# A nanobody against a bacterial DUF2470 protein

The nanobody covers a mixed surface on a bacterial DUF2470 domain-containing protein, where helices meet neighbouring loops. All structures and outcomes here come from computational prediction of the interface, and none is measured.

Target: MAAYERLTAMNGEEAVRLAASYLKERIPLEVVAEDDHSVTLSGGDGTVTISAHSHGMETAVSVTTDQLRTSRIDIEAQHYLNQLPYQPGDKQRR

Starting nanobody: EVQLVESGGGLVQTGDSLRLSCAASGSTFILSSMAWFRQAPGKQRELVARVSINDKTEYADFAKVRFTISRDTAKQTVYLQMSSLRPEDTAVYYCAVFRNFGIYWGQGTQVTVSS

Predicted structure:
């Protein structure tokens, strides 16, 4: 099980929607659970959950997988997170 | 590709109101989330307000009472109505649009609030 998080200036609902679109384009995955703040995608390569919560104007986007950090799902999830925009002055999370 | 042009800035006095406009251009531009940021001299650029594609609005704590973000989709324009302006609101105000993974910025418009 691996977990990743990134701060973004993007609205949380949009960040989650973008994650679903990004990952489904690259990996055969189906939506198995979804609400305004999270989505869970699952397929032959594993399961990934993307969630977001806001604290003021900052949005924290969290990704968890049932895979190892070297898996295709984990690699693409990290690529998704690394592309998210953040506002200047936001504290980076590793 | 999108271009953003801010207008409406200027020199005003404490207590005044000012409306900033940000016109988006491009024949195929589709509005997404849009936002206003500001940057005061010597400070980091900070998010003031944003409006989602579903017209949900969010504000920084300093802006919640005095500022209103809105948009006119037909004109591809977003506005920031600022009221009860204070000297600490002095900054360059930037319009921004979030598109996929990018933030696209306007050139900025200066707002200066004198005592």
């Amino acid at each position: 099980m691996a977990a990743y998080e990134r701060l973004t200036a993007m609205n949380g609902e949009e960040a989650v929607r973008l994650a679903a679109s990004y990952l489904k384009e690259r990996i055969p995955l189906e939506v198995v659970a979804e609400d305004d703040h999270s989505v869970t995608l699952s397929g032959g390569d594993g399961t990934v959950t993307i969630s977001a919560h806001s604290h003021g104007m900052e949005t924290a986007v969290s990704v968890t997988t049932d895979q190892l950090r070297t898996s295709r799902i984990d690699i693409e999830a990290q690529h998704y997170l690394n592309q998210l925009p953040y506002q200047p002055g936001d504290k980076q999370r590793r | 590709e999108v271009q953003l042009v801010e207008s409406g800035g200027g020199l005003v006095q404490t207590g005044d109101s000012l409306r900033l406009s940000c016109a988006a251009s491009g024949s195929t531009f589709i509005l997404s989330s849009m936002a206003w940021f500001r940057q005061a001299p010597g400070k980091q650029r900070e998010l003031v307000a944003r409006v989602s594609i579903n017209d949900k609005t969010e504000y920084a704590d300093f802006a919640k009472v005095r500022f209103t973000i809105s948009r006119d989709t037909a004109k591809q324009t977003v506005y920031l109505q600022m009221s009860s302006l204070r000297p600490e609101d002095t900054a360059v105000y930037y319009c921004a649009v979030f598109r996929n993974f990018g933030i696209y910025w306007g050139q900025g418009t200066q707002v200066t609030v004198s005592s």

Numbering runs sequentially along each chain. Every trial changes the binder and is compared with the parent sequence, the best design so far.

At the start, binder S33 in CDR1 hydrogen-bonds to target E14, and R50 in CDR2 to the backbone of target A9 and M57. In CDR3, F98 rests on target A9 and M10, F101 on target L18, Y22, Y80, Q83 and L84, and I103 on target P85. Framework residues R45 and L47 meet target P88 and M57, respectively.

## The three binding loops

Problem 1. What's the likely effect of S33T/S52N/K56R/F101S?

Solution. Likely a loss in binding, and no reliable pose emerges. In the parent, binder S52 and K56 in CDR2 make no steady contact, while S33 and F101 do. Serine is too small to replace F101's ring, a plausible cause, though the changes are not separated.

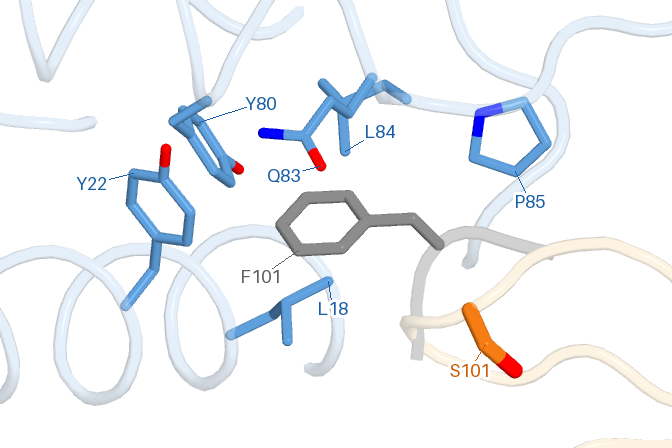
F101S, overlaid on the parent pose near target L18, Y22 and Y80, with the old side chain gray, the new one orange and target residues blue. In every panel, a dashed line is a polar contact in that particular model; the text counts only contacts that most of the models share.

Problem 2. Rate S52T/N54H/Y59V/N100D: helps, hurts, or neutral?

Solution. It helps in the prediction and becomes the parent sequence. Binder T52, a methyl group larger than serine, now packs against target N11, and unchanged E58 reaches target M57. Binder position 54 still lacks steady contact, 59 only grazes target M57, and 100 grazes target M10 and L18. The added packing may explain the gain.

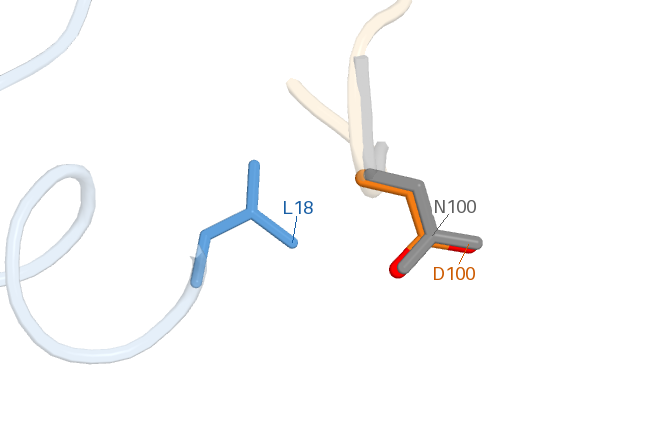
N100D beside target L18.

Problem 3. Quick sanity check on R50T/T52N/F101Y/Y104T: gain, loss, or wash?

Solution. A large predicted loss, with the binder's placement uncertain. Threonine lacks the reach of binder R50, position 52 is altered beside target N11, and tyrosine adds a hydroxyl at 101. Binder Y104 only brushes target Q92 in the parent, so it seems a less likely cause.

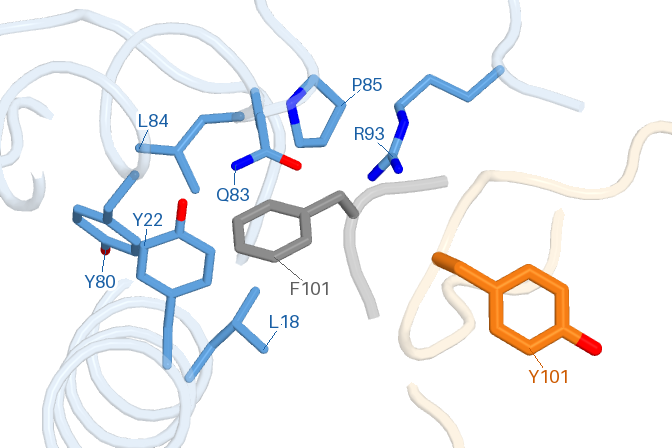
F101Y, overlaid on the parent pose near target L18, Y22 and Y80.

## CDR1 and CDR2 beside target E14

Problem 4. Is the S33H/I53K variant worse at binding than the parent sequence?

Solution. No, it is predicted to be far better, and it is carried forward. Binder H33 trades serine's hydrogen bond to target E14 for packing on target M10, N11 and E14. Where I53 hardly met that glutamate, K53 packs against it and forms a backbone hydrogen bond. Binder R50 also gains packing and a backbone hydrogen bond at target M10, plus a hydrogen bond to target T59. Fuller coverage, perhaps aided by positive charge near an acidic patch, may explain the pair's effect.

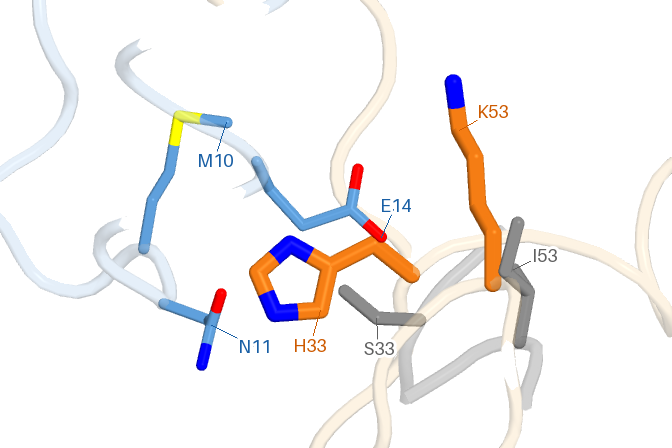
S33H/I53K with target M10, N11 and E14.

Problem 5. What's the likely effect of H33F/K53T/F101Y/I103L?

Solution. Likely a large loss in binding, without a dependable pose. Beside target E14, the binder gives up histidine's polar nitrogens and lysine's length and charge. Two CDR3 contact residues also change shape, so either region could be responsible.

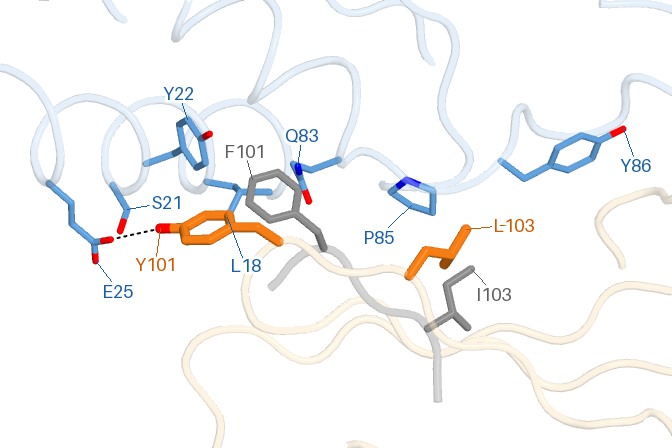
F101Y/I103L near target L18, Y22 and P85.

## CDR2 and CDR3 along the target's loops and helices

Problem 6. Rate K56Y/F98W: helps, hurts, or neutral?

Solution. It hurts badly in the model, which cannot place the binder with confidence. In the current parent, binder K56 forms a salt bridge with target E13, which tyrosine cannot do. Binder F98 sits against target A9, M10 and P85, where tryptophan may be too bulky.

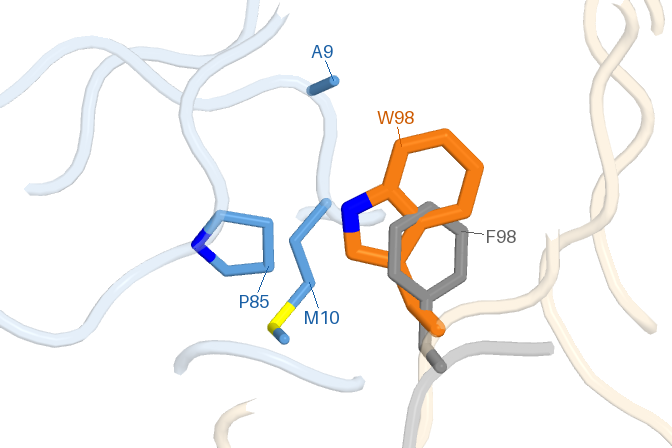
F98W against target A9, M10 and P85.

Problem 7. Quick sanity check on R50G/E58Y/F98M/F101E: gain, loss, or wash?

Solution. A steep predicted loss, leaving no trustworthy pose. The binder loses R50's side chain, both CDR3 contact rings, and the carboxylate of E58, a residue that hydrogen-bonds to target N11 in the parent. A charge at 101 probably suits its largely hydrophobic surroundings poorly.

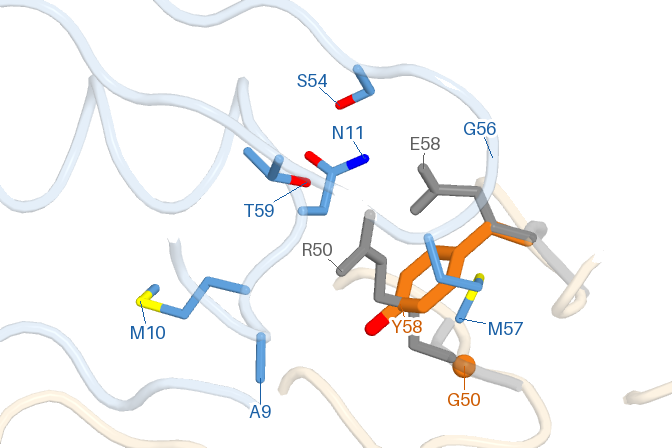
R50G/E58Y, overlaid on the parent pose near target A9, N11 and M57.

Problem 8. Is the T52R/F101L variant worse at binding than the parent sequence?

Solution. Yes, far worse by prediction, and its pose is unresolved. Arginine may crowd the spot where binder T52 meets target N11 and E14. Leucine keeps position 101 hydrophobic but lacks the flat ring, which may matter beside the target's tyrosines.

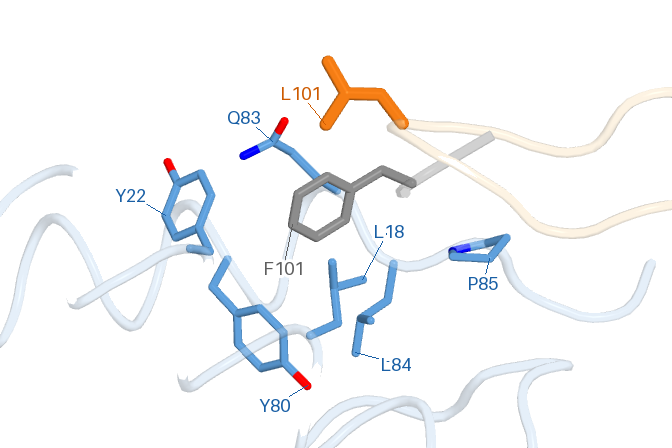
F101L, overlaid on the parent pose near target L18, Y22 and Y80.

Problem 9. What's the likely effect of R50G/F101Y?

Solution. Likely a large loss in binding, with no convincing arrangement of the chains. Glycine offers nothing to replace binder R50's side-chain hydrogen bonds. That could suffice, so the extra hydroxyl at 101 cannot be judged separately.

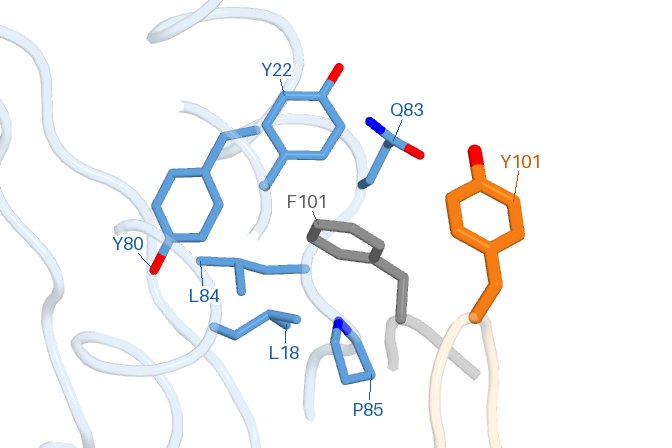
F101Y, overlaid on the parent pose near target Y22, Y80 and L84.

## CDR2 around target N11 and M57

Problem 10. Rate R50L/T52N: helps, hurts, or neutral?

Solution. It is expected to hurt greatly, and the pose is uncertain. Leucine offers packing but cannot donate arginine's hydrogen bonds to the backbone of target A9 and M10. Asparagine also lacks the methyl group of binder T52.

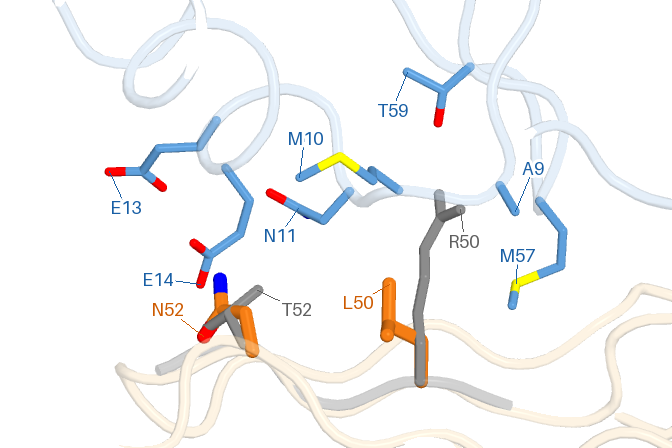
R50L/T52N, overlaid on the parent pose near target A9, M10 and N11.

Problem 11. Quick sanity check on T52V/E58L: gain, loss, or wash?

Solution. A large computed loss, with no settled pose. Both binder residues contact target N11 in the parent, and both become nonpolar. Valine closely matches threonine's shape, which suggests that polarity matters at one or both positions.

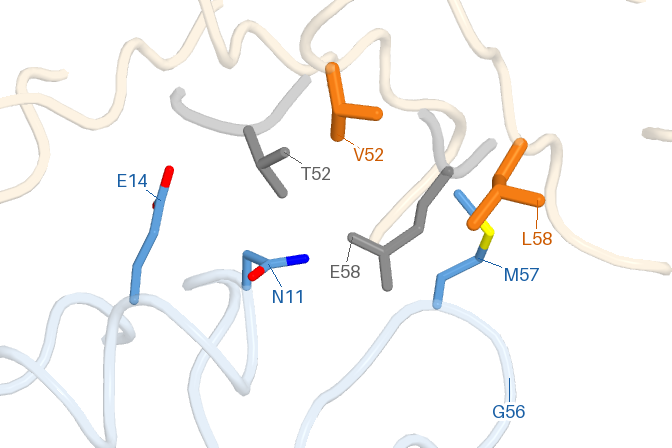
T52V/E58L near target N11, E14 and M57.

## CDR2 and CDR3 around target A9 and P85

Problem 12. Is the V59L/F98W variant worse at binding than the parent sequence?

Solution. Yes, much worse in the prediction, and the binder has no reliable position. Binder V59 only skims target M57, so suspicion falls on the larger ring at 98. Trial 6 agrees, though neither trial isolates F98W.

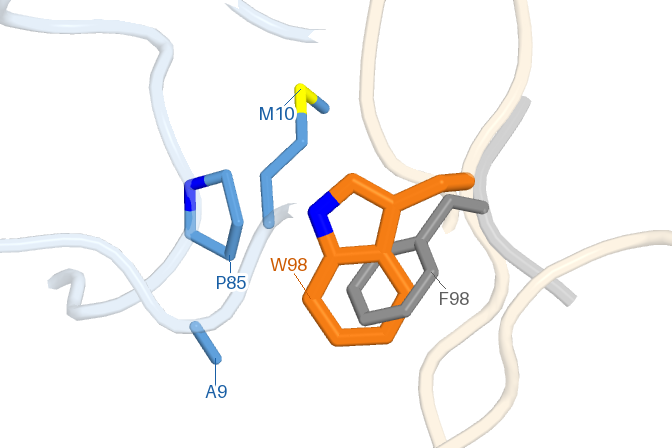
F98W beside target A9, M10 and P85.

Problem 13. What's the likely effect of R50T/E58G/F98W/I103R?

Solution. Likely a large loss in binding, with the pose in doubt. Two binder side chains that meet target N11 and M57 are shortened or removed. Two more, both against target P85, grow larger, and one gains a charge. Any of these could contribute.

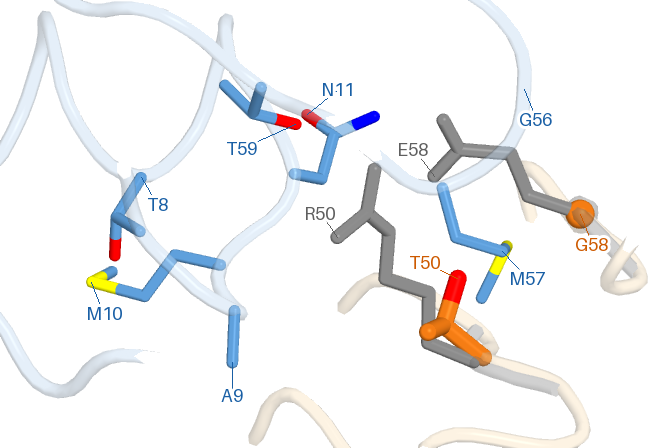
R50T/E58G, overlaid on the parent pose near target A9, N11 and M57.

Problem 14. Rate R50E/F98H: helps, hurts, or neutral?

Solution. It hurts severely by prediction, yielding no credible pose. Glutamate reverses binder R50's charge and cannot donate hydrogen bonds to backbone carbonyls. Histidine puts a smaller, more polar ring at 98, probably a poorer partner for target A9, M10 and P85.

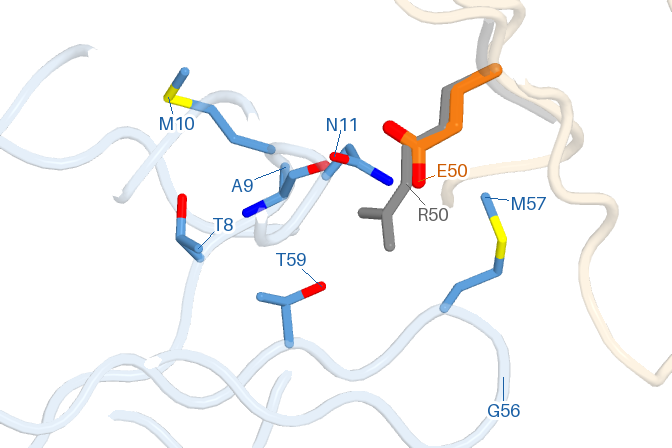
R50E, overlaid on the parent pose near target A9, M10 and T59.

Problem 15. Quick sanity check on R50V/T52I/F98Y/I103E: gain, loss, or wash?

Solution. A heavy predicted loss, and the model finds no firm placement. Binder positions 50 and 52 lose their hydrogen-bonding groups, while 98 and 103 gain polar groups beside nonpolar target P85. Both swaps plausibly mismatch the surface.

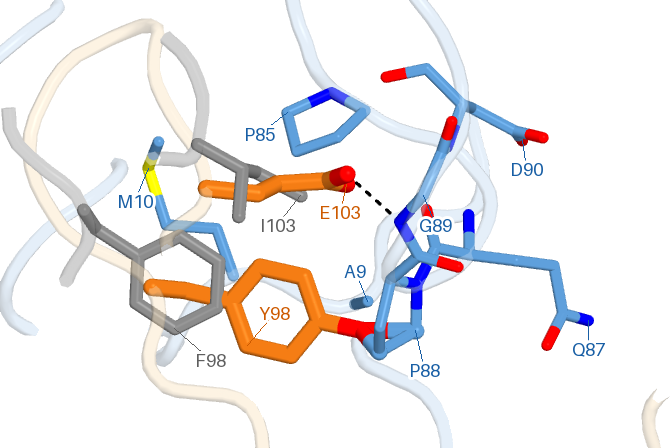
F98Y/I103E near target A9, M10 and P85.

## The contacts at target E14 and P85

Problem 16. Is the H33S/K53I/H54N/I103T variant worse at binding than the parent sequence?

Solution. Yes, it is predicted to be far worse. Binder S33 recovers its hydrogen bond to target E14 in place of histidine's broader packing, I53 only brushes target E14 and R17, and R50 loses its hold on target M10. Binder N54 newly grazes target E13, while T103 keeps only faint contact with target P85. This largely reverses trial 4, supporting the value of H33 and K53 together.

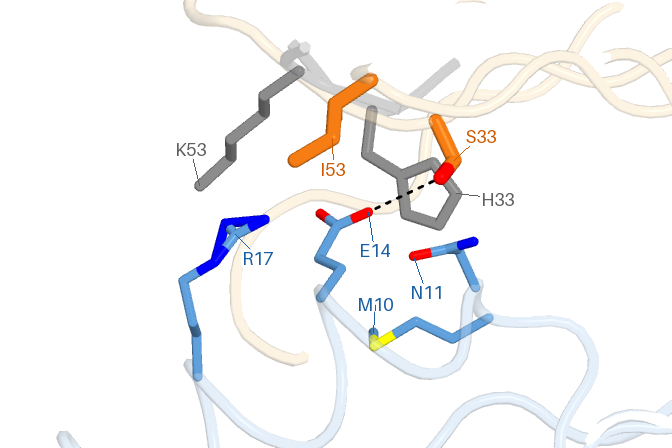
H33S/K53I with target M10, N11, E14 and R17.

Problem 17. What's the likely effect of H33S/K53I/K56S/I103W?

Solution. Likely a large loss in binding, with no dependable pose. The same two reversions come with removal of the binder lysine that pairs with target E13 and a bulky ring beside target P85. Either addition may compound the loss.

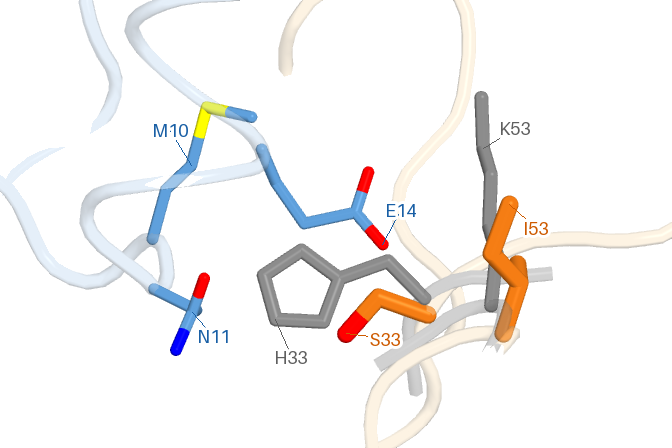
H33S/K53I, overlaid on the parent pose near target M10, N11 and E14.

## What this target wants from a binder

The best design comes from trial 4 and carries S33H/S52T/I53K/N54H/Y59V/N100D. It is predicted to bind far better than the start, with moderate confidence in its modelled interface.

Final nanobody: EVQLVESGGGLVQTGDSLRLSCAASGSTFILSHMAWFRQAPGKQRELVARVTKHDKTEVADFAKVRFTISRDTAKQTVYLQMSSLRPEDTAVYYCAVFRDFGIYWGQGTQVTVSS

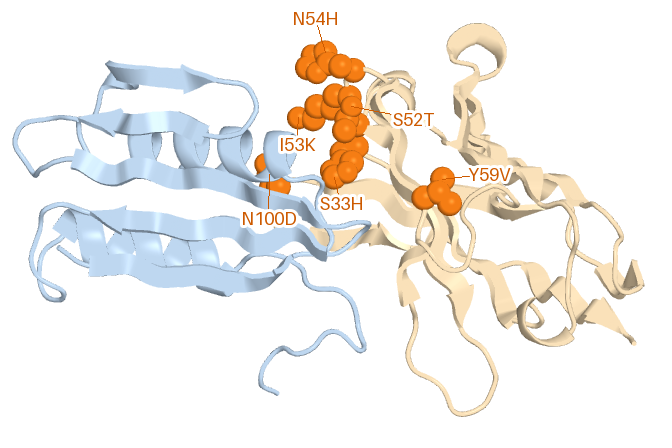
The final complex, with the target pale blue, the binder pale orange and side chains that differ from the start as orange spheres.

Every trial combines changes, so preferences at single positions are inferences. Along target residues 9 to 14, the predictions favor polar binder side chains that also pack: histidine at 33 paired with lysine at 53, a long hydrogen-bond donor in R50, compact T52, E58 for target N11, and positive K56 for target E13.

Elsewhere they favor hydrophobic binder contacts: F101 against the helical patch around target L18, Y22 and Y80, F98 on target A9, M10 and P85, and I103 on target P85. Framework R45 and L47 add packing but are never varied.

The predictions argue against shortening R50 or reversing its charge, making both 52 and 58 nonpolar, or undoing the pair at 33 and 53. They also discourage replacing either CDR3 phenylalanine, even with another aromatic residue.